Q: What is the target, and where does the binder sit?

A: It is the sulfur reduction protein DsrE from Desulfonatronum sp. SC1, possibly just one domain. The site is an exposed strand near its C-terminus, with a largely hydrophobic surface alongside. Structures and outcomes here are all computed, with no laboratory measurement behind them.

Q: The target sequence is: MNVAYVFSTQNSHYILSNMILPQLKQGGHGLTVVGMFFFVDNTFMLVKGNDIGERLTKISQETGILIMACDKWAFVRKINDDLVAAARLGCFPDLHAALKDVALSQVITL

The starting design, a 75-residue minibinder, is: SPLTPEEATERAIEALERAIESGEIDEIDLDEIREILRHTGLLAPRVTYIQAVGDKLVIITIDAEAGTVTLRIAN

Folding the sequences together gives this model.
């Protein structure tokens, strides 16, 4: 029932923007999303002013969905100080620690 | 017979290696996939990994508690 997304590929932006976010907003997603981890260049979606990151900030404030950007990639791309309000910096162990009290049934990487 | 994250990851990598060797999919960065699968396997007992490779989708499903790892290549 509870799932987390890891956005790690070049297709993540398309799927998040055109499928996951619309389904969360209007219903029909079908799963309880508790967290999203943004890896590699997908961290750019969380830069201030990015439409997806700003939409996620609103959703996170309303639902409590964890939004985490990979800290190493954010530093390498020099965006670590320019992320949207909901985004936390962390690595996979930080993601694990943040979600350890949630009974995750599945992780979906895209 | 449950799988550890390490065991599940290596089964998935072996399946990908066979698919690459047979020409079913193009070469991909197996080290990156290994890292992702190891870390996500620590988060949940079920992991689904989806990656587009050319005009195909590579779909890896791990159910560590059931001891199953499947690779499906779509389209």

How do they meet?

A: The binder's first strand pairs with the target's, through backbone hydrogen bonds from Arg46, Thr48 and Ile50 to target Val107 and Thr109. Its second helix lays Ile36, His39, Thr40 and Leu43 across target Phe39, Phe92, Leu95, His96, Val107 and Thr109. Each trial is compared with the incumbent, the best design so far.

Q: Does H39F/A44I/R46S/V47Y disrupt association with the target?

A: Yes, predicted association is badly disrupted, and no reliable complex emerges. In the incumbent, His39 touches target Phe92, Ala44 meets Leu104 and Gln106, Arg46 lies along Gln106, and Val47 grazes Val107. Larger side chains may crowd this region, but no single mutation can be blamed.

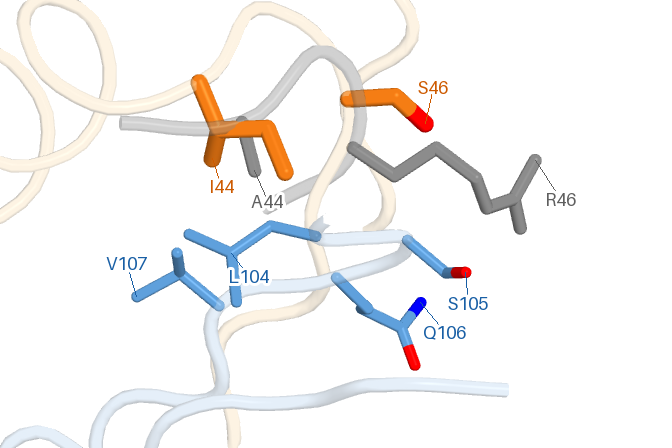
A44I and R46S near target Leu104 to Val107, with old side chains gray, new ones orange and target residues blue. These views use one predicted model apiece and draw its polar contacts as dashes; only those that persist from model to model count as bonds in the text.

Q: If we swap in L43Y/A44E/R46I/Y49F, does the binder hold on any differently?

A: Yes, it is predicted to lose much of its hold, with no dependable placement. Leu43 normally nestles among target Leu95, His96 and Val107, and Tyr49 rests on Thr109. Tyrosine's bulk at 43, or a charge at 44 beside target Leu104, could be responsible.

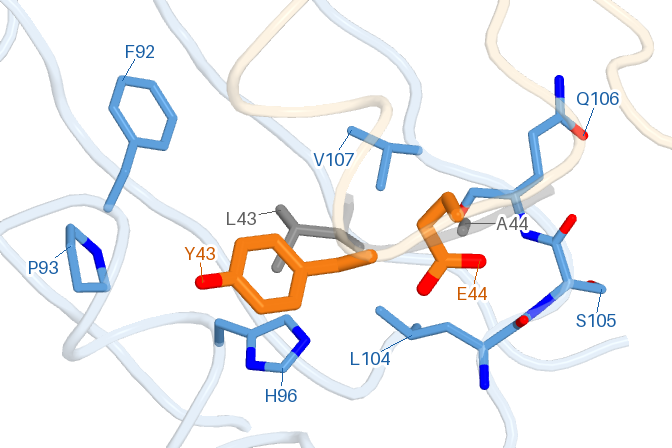
A44E and L43Y, laid onto the incumbent's pose, near target Phe92, His96, Leu104 and Val107.

Q: Assume A44T/R46Q is introduced. Is binding predicted to drop?

A: Yes, it is predicted to drop. Gln46 keeps arginine's contacts, but Thr44 trades target Leu104 for Val107, and the binder's Tyr49 leaves Thr109. A branched residue in this loop may shift the neighboring strand.

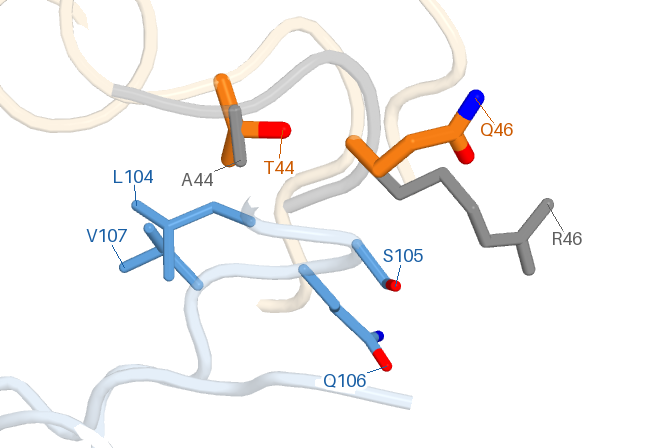
A44T and R46Q beside target Leu104, Gln106 and Val107.

Q: Is binding lost with L43V/Y49W/I50E/Q51L?

A: Yes, predicted binding declines steeply, leaving no trustworthy arrangement. Valine shortens the helix's reach at 43, glutamate puts a charge where Ile50 meets target Leu110, and the residues facing Thr109 and Thr9 change too. Their effects cannot be separated.

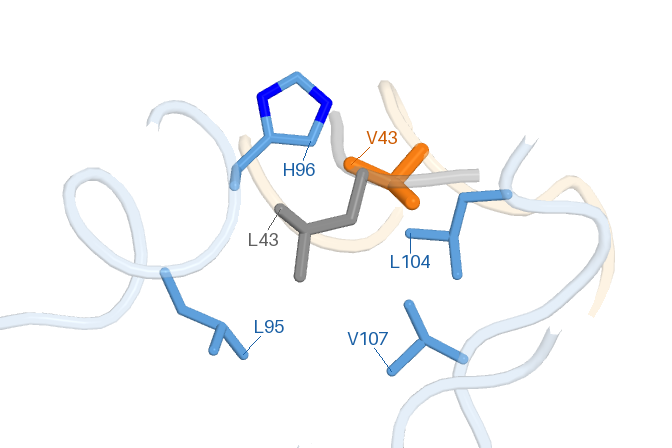
L43V among target Leu95, His96, Leu104 and Val107.

Q: Does E32M disrupt association?

A: No, association is predicted to improve, and this becomes the incumbent. Glu32, on the second helix, only brushes target Val40, whereas methionine settles against both Phe39 and Val40. A flexible, nonpolar side chain probably suits that greasy patch better than a carboxylate.

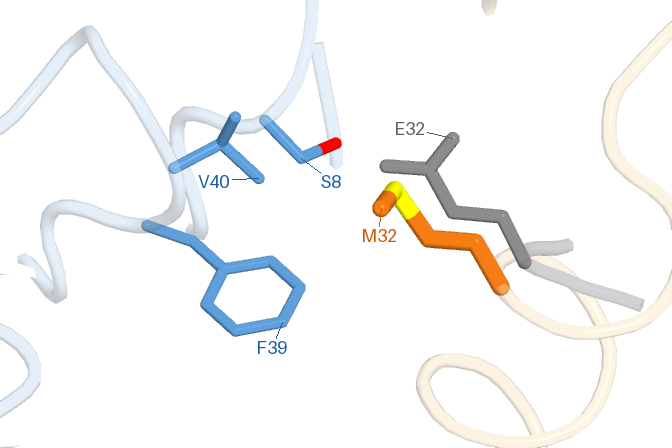
E32M beside target Phe39 and Val40.

Q: With I36K/R46V/Y49F/I50V swapped in, does the hold change?

A: Yes, the modelled hold is far weaker, and the complex is uncertain. Ile36 sits against target Phe39 and Thr109, where burying lysine's charge would likely be costly, though the strand mutations may contribute.

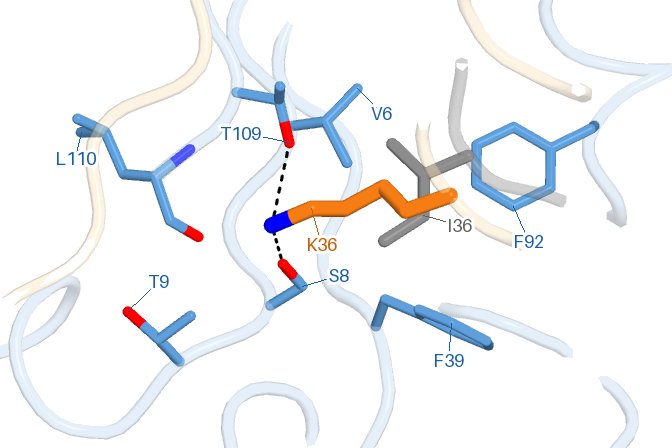
I36K near target Val6, Phe39, Phe92 and Thr109.

Q: Suppose we introduce L43Y/V47I/T48V/I50S. Is binding expected to drop?

A: Yes, it is expected to drop sharply. Tyr43 hydrogen bonds to the backbone of target Phe92 but gives up Leu95 and Val107, and the binder's Leu42 loses its backbone bond to His96. Val48 cannot make threonine's hydrogen bond to target Gln106, and Ser50 loses Leu110. Strand pairing survives, Ile47 reaches Val107 and Arg46 gains a bond to Gln106, which suggests that these cannot replace the lost side-chain fit.

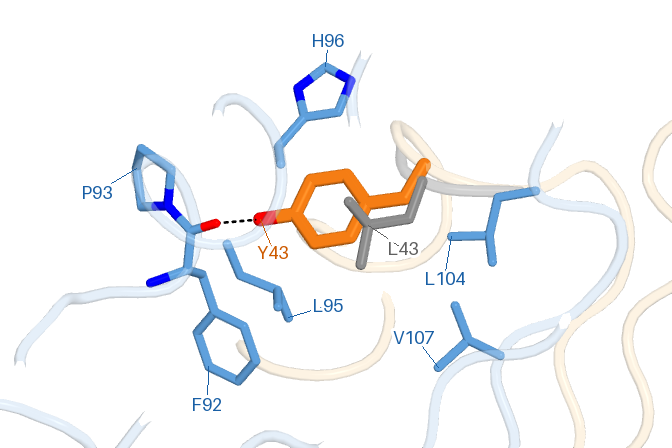
L43Y among target Phe92, Leu95, His96 and Val107.

Q: Is binding lost with T40L/V47Y?

A: Yes, computed binding falls a long way, with no credible docking. Thr40 and Val47 both lie by target Val107, so enlarging them together may overfill the space between helix and strand.

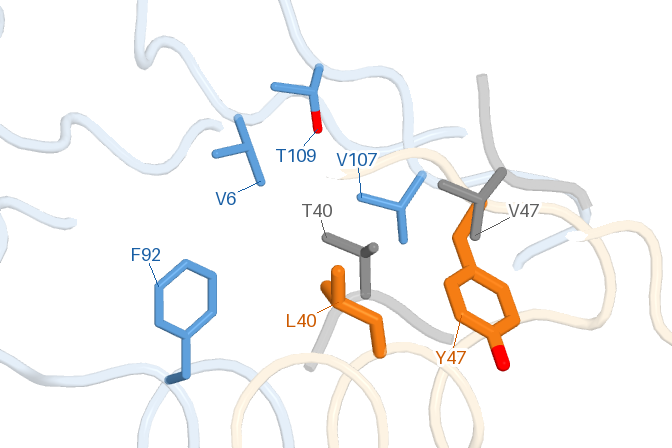
T40L and V47Y near target Val6, Phe92, Val107 and Thr109.

Q: Does H39Q/A44T disrupt association?

A: Yes, predicted association weakens. Gln39 retains target Phe92, and its backbone gains a hydrogen bond to His96. Thr44 again exchanges Leu104 for Val107. Both Thr44 variants fare worse, which casts suspicion on it, although it never appears alone.

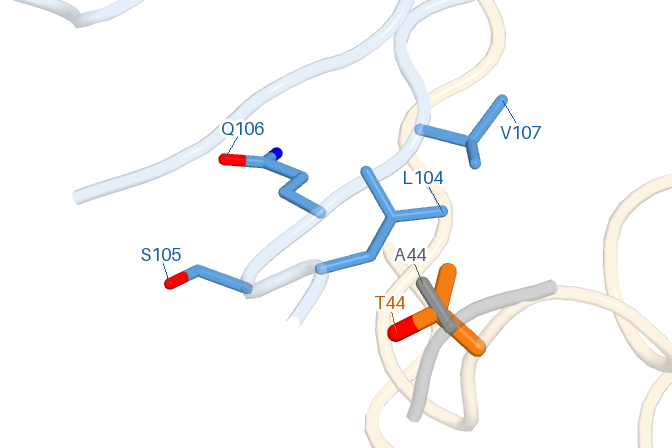
A44T beside target Leu104, Gln106 and Val107.

Q: If we swap in M32I/A52S, does the binder hold on differently?

A: Not really; the prediction is about the same, and the incumbent stays. Ile32 loses target Phe39 and only skims Val40, while Ser52, on the strand, hydrogen bonds to Asn11, which alanine hardly reaches. The loss and gain may cancel.

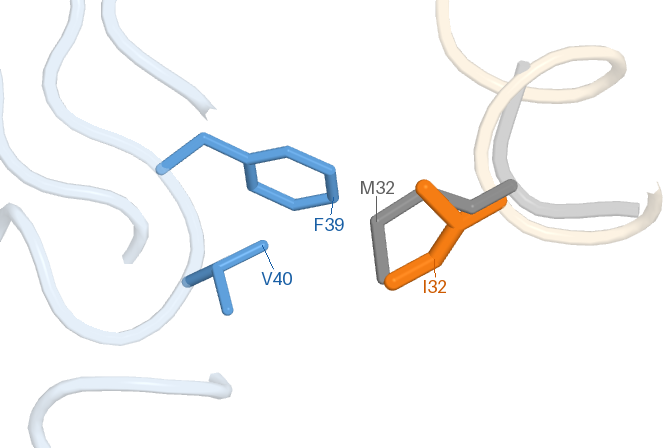
M32I beside target Phe39 and Val40.

Q: Assume I36F/R46K is introduced. Is binding predicted to drop?

A: Yes, it is predicted to drop heavily, with no settled binding mode. An aromatic ring may be too large for isoleucine's place against target Phe39 and Thr109. Lysine keeps the charge at 46 and looks milder, but is not cleared.

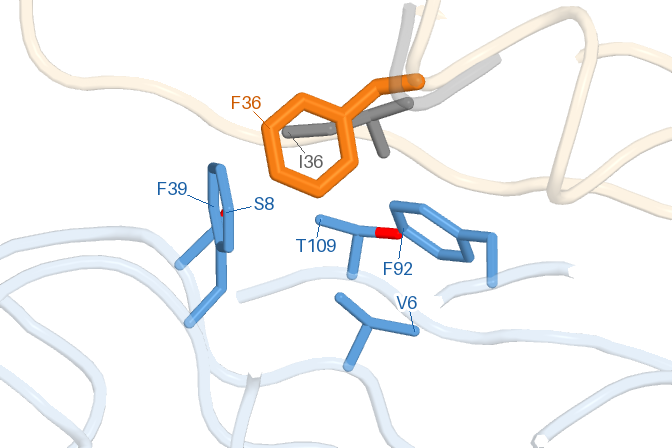
I36F near target Val6, Phe39, Phe92 and Thr109.

Q: Is binding lost with V47I/I50V?

A: No, predicted binding is gained, and both mutations join Met32 in the incumbent. Ile47 makes fuller contact with target Val107, while Val50 keeps the backbone bond to Thr109 and the contact with Leu110. Both remain beta-branched and hydrophobic, which suits a strand, and the gain may reflect a snugger fit.

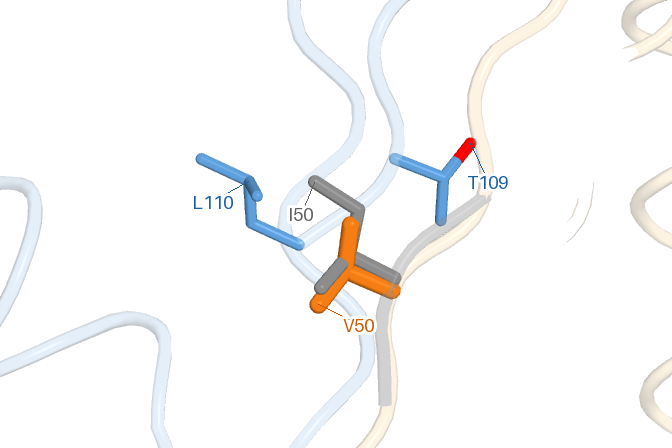
I50V beside target Thr109 and Leu110.

Q: Does L43I/Y49F disrupt association?

A: Yes, modelled association is severely disrupted. Ile43 keeps leucine's partners and adds target Leu104, and Ala44 gains Val107, while Phe49 drifts almost clear of Thr109. These contacts do little to explain so large a loss. Branching within the helix or the missing hydroxyl at 49 could matter.

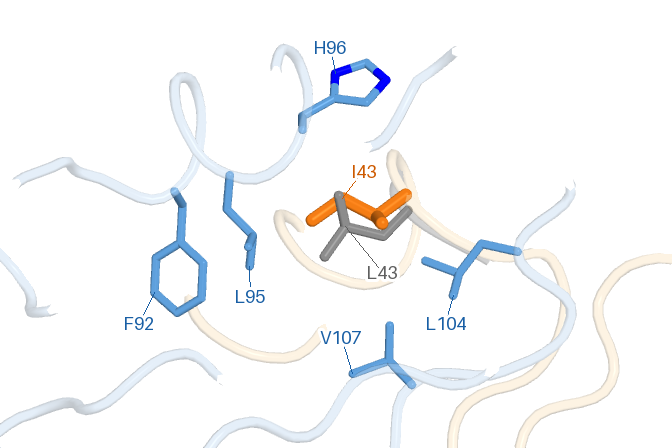
L43I among target Leu95, His96, Leu104 and Val107.

Q: If we swap in I36V/P45R/Y49R/A52M, is the hold any different?

A: Yes, it is predicted to hold better, and all these mutations enter the incumbent. Val36 keeps target Phe39 and Thr109. Arg49 still lies along Thr109 and now hydrogen bonds to it and Ser8, while Met52 rests against Asn11. The binder's Thr40 also gains Val6 and Thr109. Against that, Arg45 lacks proline's contact with Ser105, Ala44 leaves Leu104 and Ile47 leaves Val107. The new hydrogen bonds and a more closely seated helix plausibly help, but the credit is shared.

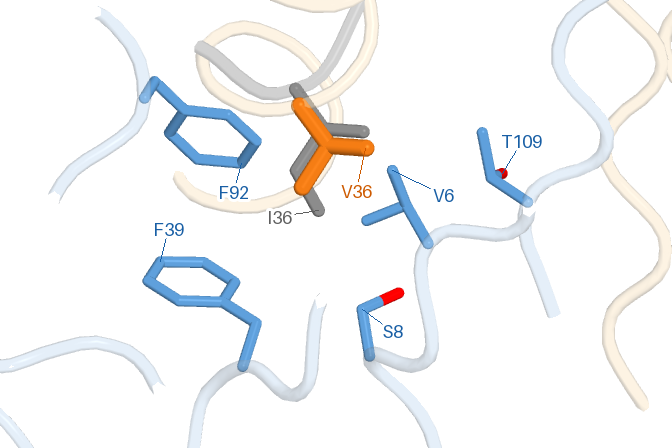
I36V near target Val6, Phe39, Phe92 and Thr109.

Q: Assume V36A is introduced. Is binding expected to drop?

A: Yes, it is expected to drop greatly. Alanine no longer keeps hold of target Phe39 or Thr109. The binder's Met32 also loses Phe39 and Gln51 loses Thr9, although Ala44 and Ile47 pick up Val107. This lone mutation suggests that position 36 anchors the helix and needs more than a methyl group.

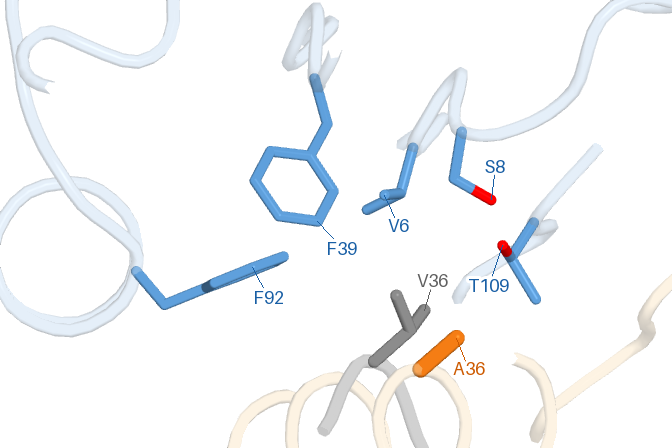
V36A near target Val6, Phe39, Phe92 and Thr109.

Q: Is binding lost with T40V/R49Y?

A: Yes, predicted binding declines markedly. Val40 keeps threonine's contacts with target Val6, Val107 and Thr109, but Tyr49 lacks arginine's hydrogen bonds to Ser8 and Thr109. Those bonds are the visible loss, though removing the hydroxyl at 40 may also cost something.

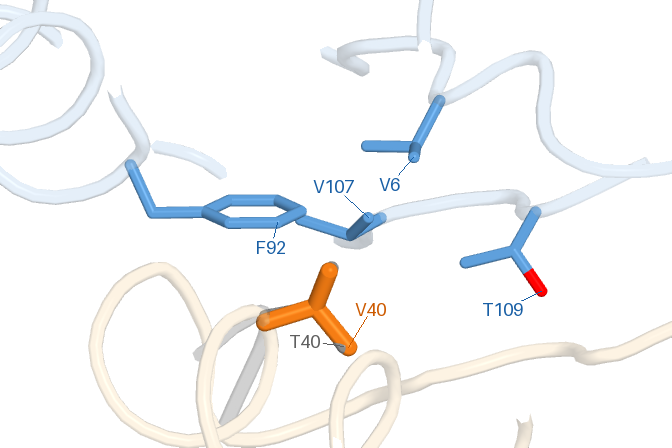
T40V near target Val6, Val107 and Thr109.

Q: Which design is best overall?

A: The one carrying E32M/I36V/P45R/V47I/Y49R/I50V/A52M. It is predicted to bind far better than the start, with a confidently modelled interface.

Its sequence is: SPLTPEEATERAIEALERAIESGEIDEIDLDMIREVLRHTGLLARRITRVQMVGDKLVIITIDAEAGTVTLRIAN

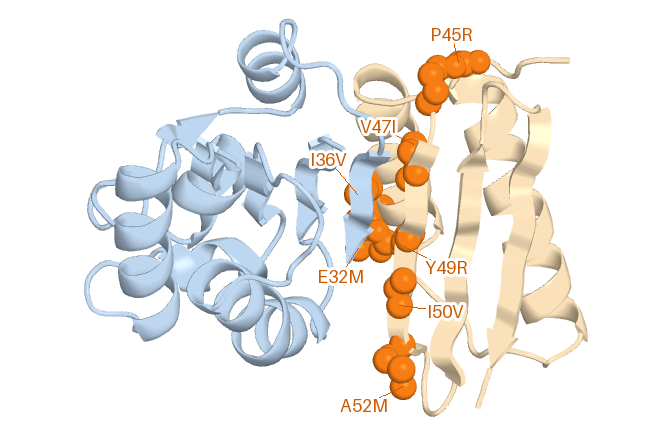
The final complex, with the target pale blue, the binder pale orange and side chains that differ from the start as orange spheres.

Q: What does this target want from a binder?

A: The predictions favor a strand paired through binder positions 46, 48 and 50 with target Val107 and Thr109, beside a closely fitted helix. On the helix, they favor methionine at 32 and a medium branched hydrophobe at 36 against target Phe39, a compact threonine at 40 by Val107, and leucine at 43 among Leu95, His96 and Val107. The best design also keeps His39 against target Phe92 and a small alanine at 44.

Along the strand, they favor Thr48 bonding to target Gln106, Arg49 bonding to Ser8 and Thr109, a branched hydrophobe at 50 against Leu110, and a residue at 52 that reaches Asn11.

The clearest thing to avoid is shrinking position 36 to alanine. On weaker evidence from combined mutations, the predictions also disfavor charge or a ring at 36, bulk at 40 or 44, tyrosine at 47, polar residues at 50, and replacing Leu43 or Arg46.